Client: The target is the Bet v I/Major latex protein domain-containing protein from Rubroshorea leprosula.

Target sequence: MSQLPPLQGKLKYDIEYKVPVEKIHEFWRSSFGHIPKLSPNIVQNVELVEGRWGNEGCTHNWTYNIDGKVSTSVLITEEVDCKKKYISFKVIGGDLLEPYYKSFKFVVQFTPKDDGGSMGSWILVYEKLNENVPDPISMREKSVQINKDIDAYLTQA

Starting minibinder: SLSKDKLNRFRRAMKANGQPLTSVKVLRIVIRALRNGDPLDPRELAEAAGNDTPPYRRALEAAVAATEQ

Predicted structure:
Amino acid sequence: MSQLPPLQGKLKYDIEYKVPVEKIHEFWRSSFGHIPKLSPNIVQNVELVEGRWGNEGCTHNWTYNIDGKVSTSVLITEEVDCKKKYISFKVIGGDLLEPYYKSFKFVVQFTPKDDGGSMGSWILVYEKLNENVPDPISMREKSVQINKDIDAYLTQA
Amino acid sequence: SLSKDKLNRFRRAMKANGQPLTSVKVLRIVIRALRNGDPLDPRELAEAAGNDTPPYRRALEAAVAATEQ
């Protein structure tokens, strides 16, 4: 049993994909700007702010709806590892952070399954601004639904 | 090197003045300036947004001031 400081937290969740690891990792590396077409009720816009899609340092602005509230947040692609099929996205500003979190990251590693599909091992890594901030369950739920929509899209292609 | 606190103060001031920050061109300039420790210029930001209306300019001025506190 690991112990974190009172305000730091992690939410881990696994997502199964029908598509091969190369496809789902490549989507999250360079093609996630398409998410508004795939999950329009959750994500309304993903715009490039700086850098290039697919590269570390790529900065992107998200407009999204959680529980009826439209919000915006700025993220940076912090790390991409094409061998390990790993990606880290760091939130650097926006409604996701204030007034709730001092820091927030989305981390994933994709691994192949025996059936030719993939497993995505996702982690939300965060530090709360105070003890009254709940864990980001709604963000995890929306992440799961977005990934289901991505998998359905990529499977039909 | 980017002060997330200053970026959030900028965003909050824009929103509080009725002009939520949606321009990626403005975001790019603000993020670069905050990383480099450069001053922000409301005129440059208004030009980047293609919007120099009085309400928008006032929001930019408030947002720049919020990063200097």

Consultant: All structures and outcomes here are computed predictions, and none has been tested by experiment.

Client: Can T22V+L27K be regarded as beneficial for engaging the target?

Consultant: No, it is predicted to be detrimental. In the starting design, the binder's loop residue T22 only grazes target E47, while L27, on helix 2, rests against target V49, N61 and V74. The variant has no reliable placement. Putting a charge on that largely nonpolar patch is a plausible cause, but the two substitutions cannot be separated.

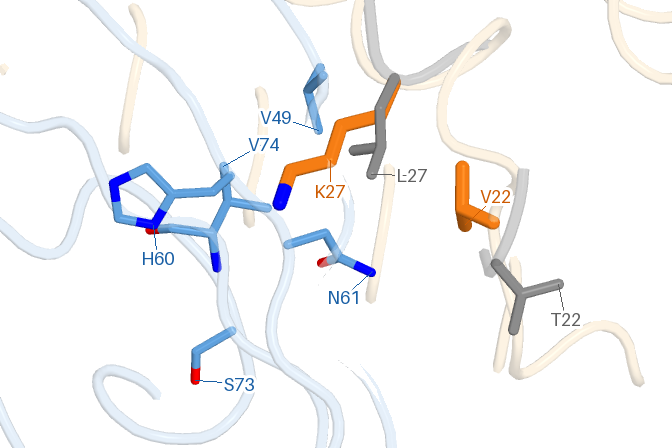
L27K+T22V laid onto the earlier pose near target V49, N61 and V74, with old side chains gray, new ones orange and target residues blue. The close-ups each come from a single predicted structure, whose polar contacts are dashed; the discussion ignores those that don't recur across predictions.

Client: Consider N8D+R32A. Does it raise, lower or preserve binding?

Consultant: It lowers predicted binding. N8, on the binder's helix 1, hydrogen-bonds to the backbone of target G94, and R32, on helix 2, forms a salt bridge with target E50. Aspartate lacks asparagine's side-chain donor and alanine cannot pair with an acid, so either could explain why the pose becomes uncertain.

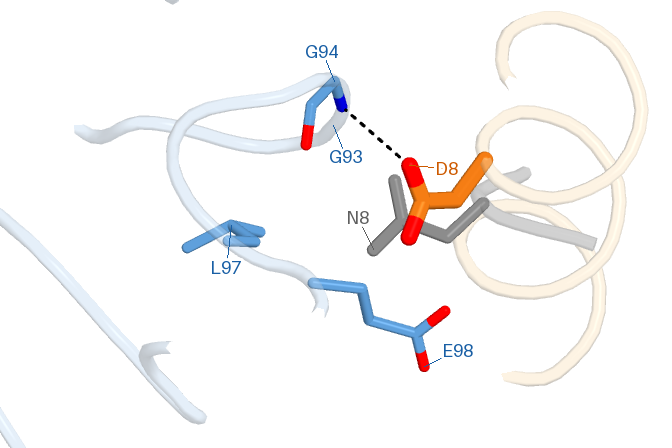
N8D beside target G93, G94, L97 and E98.

Client: Does L2Y+R11K make the binder bind the target better?

Consultant: No, it is expected to bind worse. The binder's loop residue L2 touches target I92, and R11, on helix 1, lies against target G94 while pairing with D95 and E98. With tyrosine and lysine, no dependable complex emerges. Keeping the positive charge at position 11 does not protect this design, though the bulkier tyrosine may be responsible.

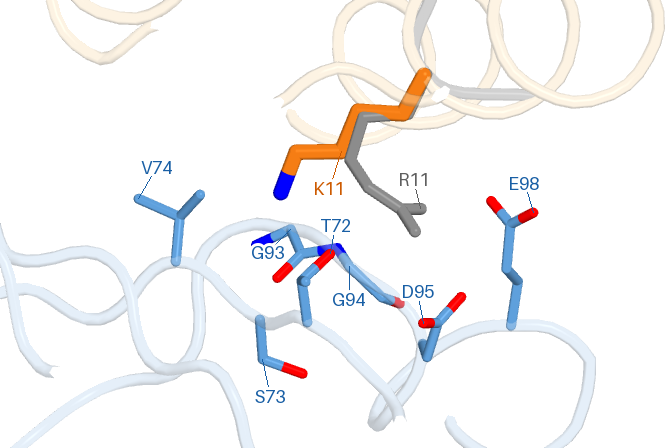
R11K laid onto the earlier pose near target V74, G94, D95 and E98.

Client: Up, down or flat: how does N8L affect binding?

Consultant: Down, in the prediction. Leucine is close to asparagine in size, but its side chain cannot make the hydrogen bond to the target's G94 backbone, and the docking becomes unreliable. A small polar amide seems better suited to this stretch of target backbone.

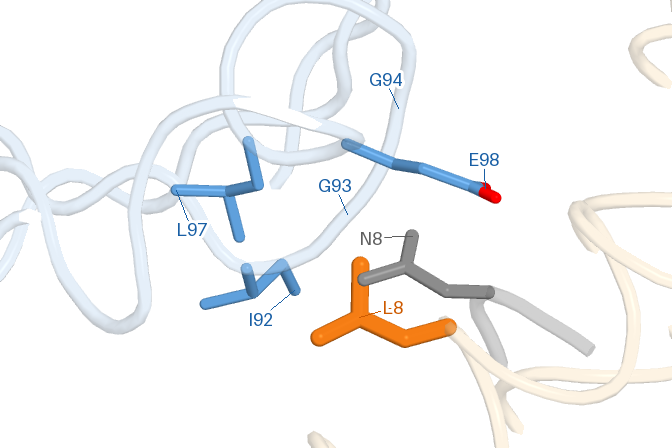
N8L near target I92, G94 and L97.

Client: Does R32W make this a better binder?

Consultant: No, a worse one by prediction. The binder's R32 both lies along target E50 and complements its charge. Tryptophan offers a broad surface but no charge, and the variant finds no convincing pose. With R32 changed alone this time, the result suggests that the salt bridge matters.

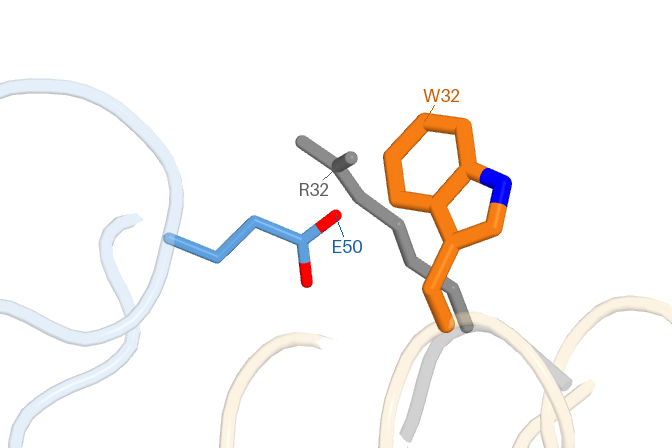
R32W next to target E50.

Client: What's the likely effect of L27T?

Consultant: Likely a loss in predicted binding, with no trustworthy placement. Threonine is shorter and more polar than leucine, so it probably covers target V49, N61 and V74 less well. After this design, the starting sequence is still the incumbent.

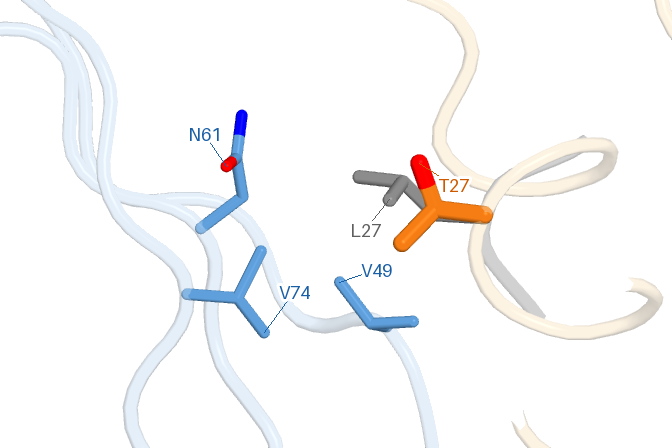
L27T laid onto the earlier pose by target V49, N61 and V74.

Client: Can R11M be regarded as beneficial?

Consultant: Yes, it is predicted to be highly beneficial, and this design becomes the incumbent. The binder gives up R11's salt bridges to target D95 and E98, while methionine settles against V74, G93 and G94. Elsewhere, binder N8 gains contact with target L97, R12 with E98, and R35 hydrogen-bonds to the G57 backbone. A valine and neighbouring glycines present an uncharged surface, which a flexible nonpolar chain apparently suits better than arginine does.

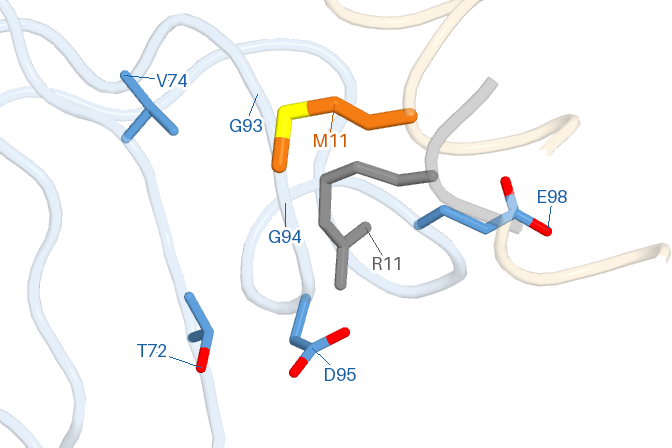
R11M with target V74, G93, G94, D95 and E98.

Client: Consider V24F. Does it raise, lower or preserve binding?

Consultant: It lowers predicted binding sharply. V24, on the binder's helix 2, sits against E47 and V49 on a target strand. With phenylalanine, the complex cannot be placed with confidence. The ring may be too large to let the helix lie close to the sheet.

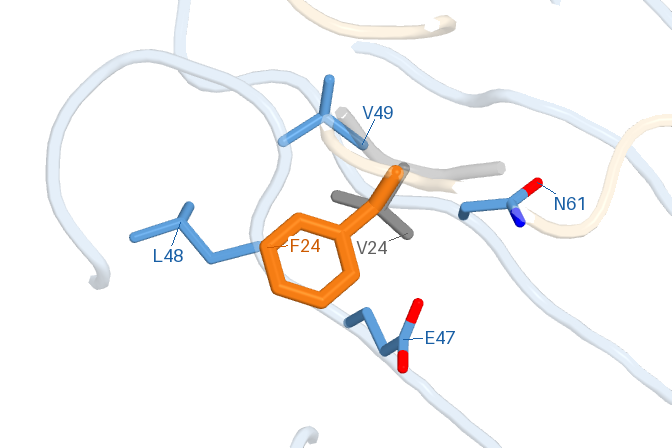
V24F near target E47, V49 and N61.

Client: Does R28V+I31Q make it bind better?

Consultant: No, it is modelled as binding far worse. Both positions are on the binder's helix 2. R28 leans on target V49 and hydrogen-bonds to its backbone, while I31 contacts target E50 and T59. The variant has no settled pose. It shortens one side chain and makes the other polar, and either change could loosen the helix's fit.

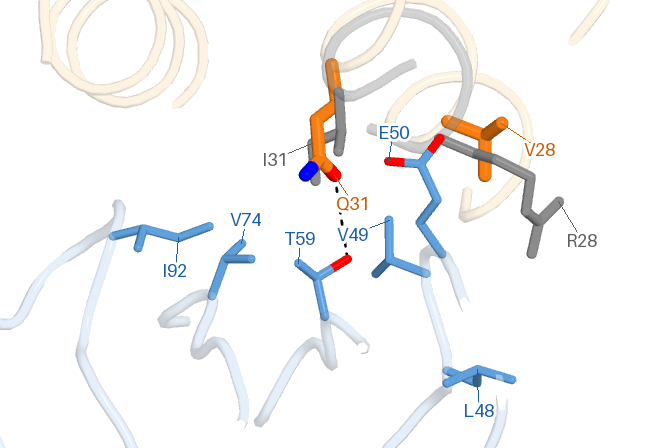
I31Q+R28V near target V49, E50 and T59.

Client: Up, down or flat for L27E+I31M?

Consultant: Far down, as computed. Binder L27's contacts with target V49, N61 and V74, and I31's with E50 and T59, give way to an uncertain arrangement. Methionine keeps position 31 nonpolar, whereas glutamate brings a charge to the valines on an already acidic face. That makes L27E the likelier culprit, although this pair cannot prove it.

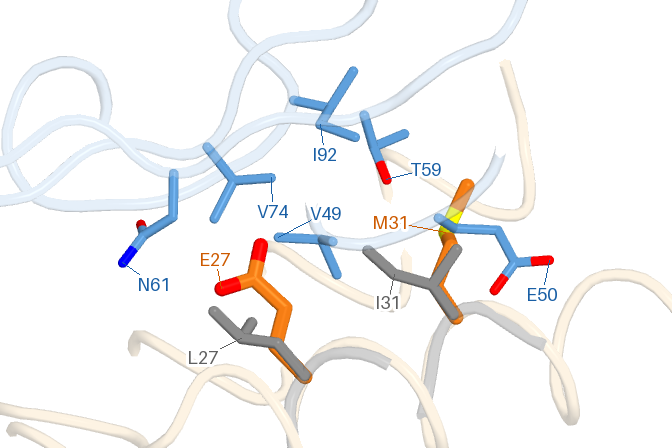
L27E+I31M laid onto the earlier pose near target V49, E50, T59, N61 and V74.

Client: Does M11F make this a better binder?

Consultant: No, the prediction is a worse one. Phenylalanine reaches the same target residues as methionine, V74, G93 and G94, but binder N8 loses its contact with target L97. So little changes that the contacts only partly explain the drop. Perhaps a rigid ring adapts less well to this surface.

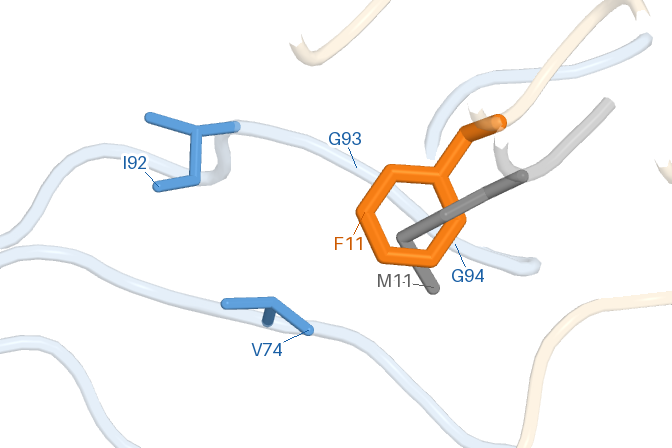
M11F against target V74, I92, G93 and G94.

Client: What's the likely effect of L27G?

Consultant: Likely a large loss in predicted binding, with no credible pose. Glycine removes the side chain that covers target V49, N61 and V74, and it can also destabilize a helix. Together with L27T, this points to a need for nonpolar bulk at binder position 27.

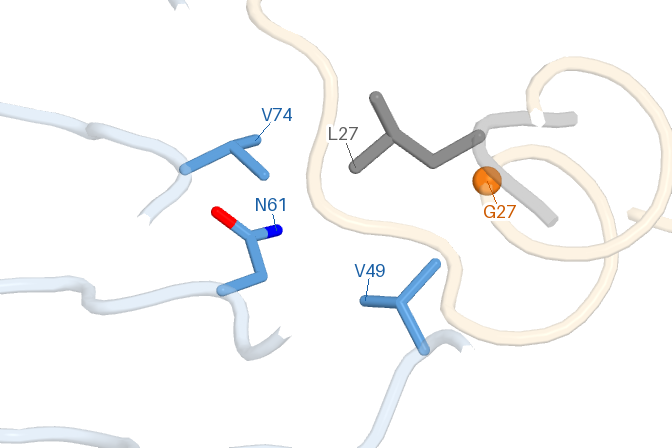
L27G facing target V49, N61 and V74.

Client: Can K4T+V24T be regarded as beneficial?

Consultant: Yes, strongly so in the prediction, and both substitutions join R11M in the incumbent. On the binder's helix 1, K4 sits near the like charge of target K90, and threonine removes that charge while still touching I92. T24 keeps valine's shape and its contacts with target E47 and V49, and adds hydrogen bonds to E47 and N61.

Binder T22 now meets target T72 and hydrogen-bonds through its backbone to N61, and binder K15 bonds to the E98 backbone. The contacts of binder N8 with target L97 and of M11 with G94 disappear. Relieved repulsion and better polar pairing are both plausible reasons, so neither substitution gets sole credit.

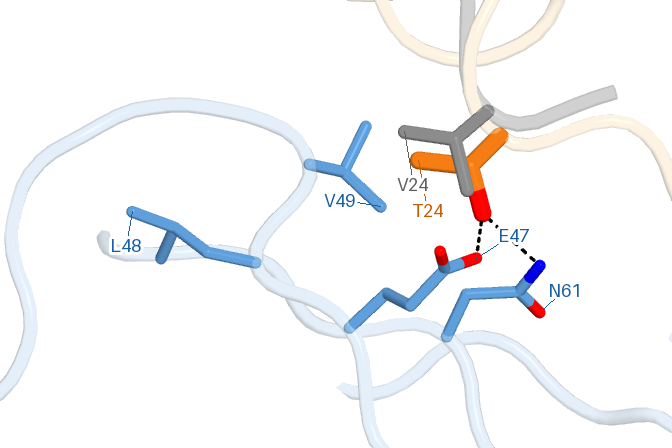
V24T with target E47, L48, V49 and N61.

Client: Consider L7V. Does it raise, lower or preserve binding?

Consultant: It raises predicted binding, and the incumbent takes it on. Leucine and valine at this helix 1 position both touch target I92. The new feature is a hydrogen bond from binder T4 to target K90. The shorter side chain may let the start of the helix sit closer to that strand.

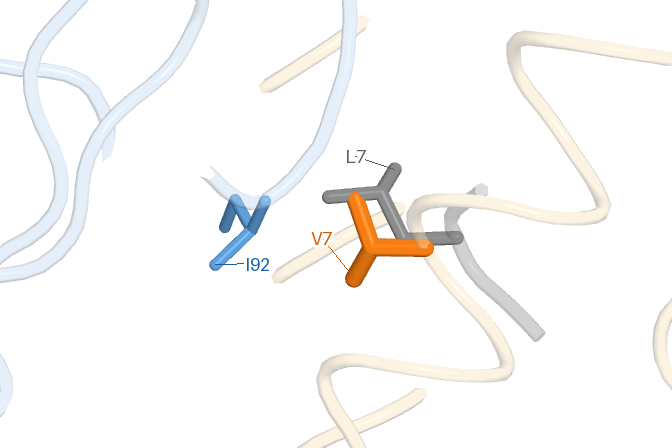
L7V beside target I92.

Client: Does R28V alone make it bind better?

Consultant: No, it is predicted to bind worse. Valine still touches target V49 but loses arginine's hydrogen bonds to the L48 and V49 backbone. The neighbours shift too: binder T24 leaves target V49 and I31 leaves T59. New contacts from binder M11 to target G94, R12 to E98 and L27 to V49 evidently do not compensate.

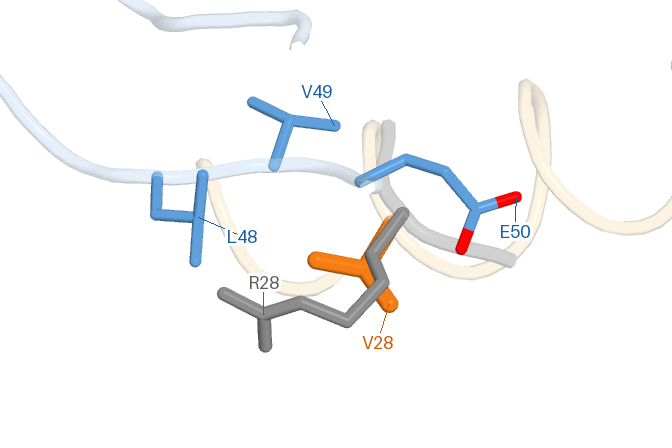
R28V near target L48, V49 and E50.

Client: Up, down or flat for R28K?

Consultant: Flat, as modelled, so the incumbent keeps R28. Lysine also stays on target V49 and lacks the backbone hydrogen bonds, yet has no clear cost. Those bonds alone are therefore unlikely to explain the valine result. What arginine and lysine share, a long chain and a positive charge near target acids, probably counts for more.

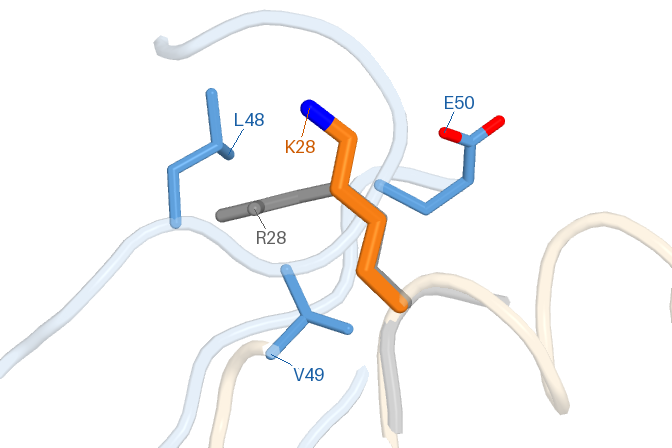
R28K near target L48, V49 and E50.

Client: Does I31H make this a better binder?

Consultant: No, it is expected to be a worse one. Histidine keeps isoleucine's contacts with target E50 and T59, reaches V49 and hydrogen-bonds to T59. Binder N8 also gains a bond to the target's I92 backbone, and R12 and L27 pick up contacts with E98 and V49. However, binder T4 loses its bond to target K90, T24 its contact with V49, and R28 its bond to the V49 backbone. The polar ring seems to gain locally while unsettling the wider fit.

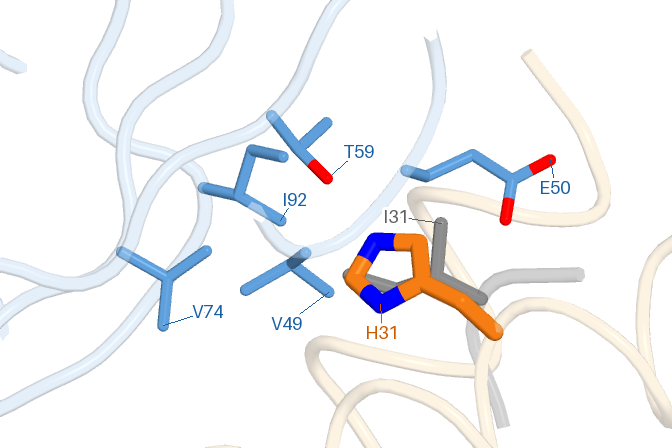
I31H with target V49, E50, T59, V74 and I92.

Client: Which design is best overall?

Consultant: The one carrying K4T+L7V+R11M+V24T. It has a confidently modelled interface and is predicted to bind far better than the start.

Final sequence: SLSTDKVNRFMRAMKANGQPLTSTKVLRIVIRALRNGDPLDPRELAEAAGNDTPPYRRALEAAVAATEQ

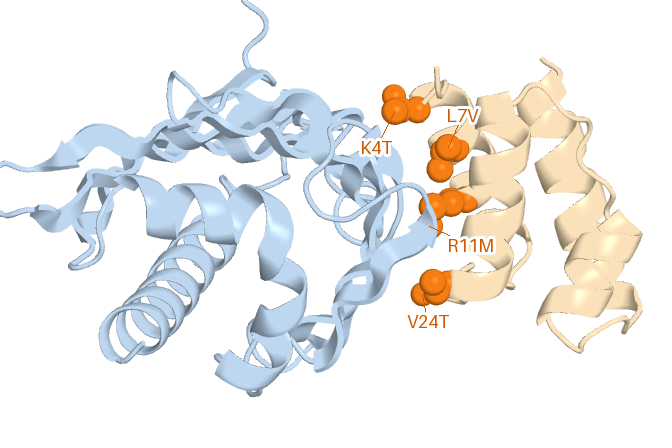
The final complex, with the target pale blue, the binder pale orange and the side chains that differ from the start as orange spheres.

Client: What does this target want from a binder?

Consultant: The predictions favor a closely fitted nonpolar center with polar partners around it. In the center, that means binder M11 on target V74 and G93, L27 on N61 and V74, I31 on E50 and T59, and a compact V7 on I92. Small hydroxyl side chains appear to suit positions 4 and 24, tested only as a pair, where threonines hydrogen-bond to target K90 and to E47 and N61. Position 8 does best with its asparagine, close to the target backbone.

At the edges, the favored design keeps positive residues facing target acids: R12 with E98, K15 with D95, and R32 and R35 with E50. Of these, only R32 is varied here. Position 28 accepts either arginine or lysine.

The predictions argue against aromatic rings at binder positions 11, 24 and 32, histidine at 31, valine at 28, and small or polar residues at 27. Charge at 27, or a lysine beside target K90, also looks unfavorable, though that evidence comes from paired substitutions. A salt bridge or an extra hydrogen bond appears worthwhile only when the surrounding surfaces still fit.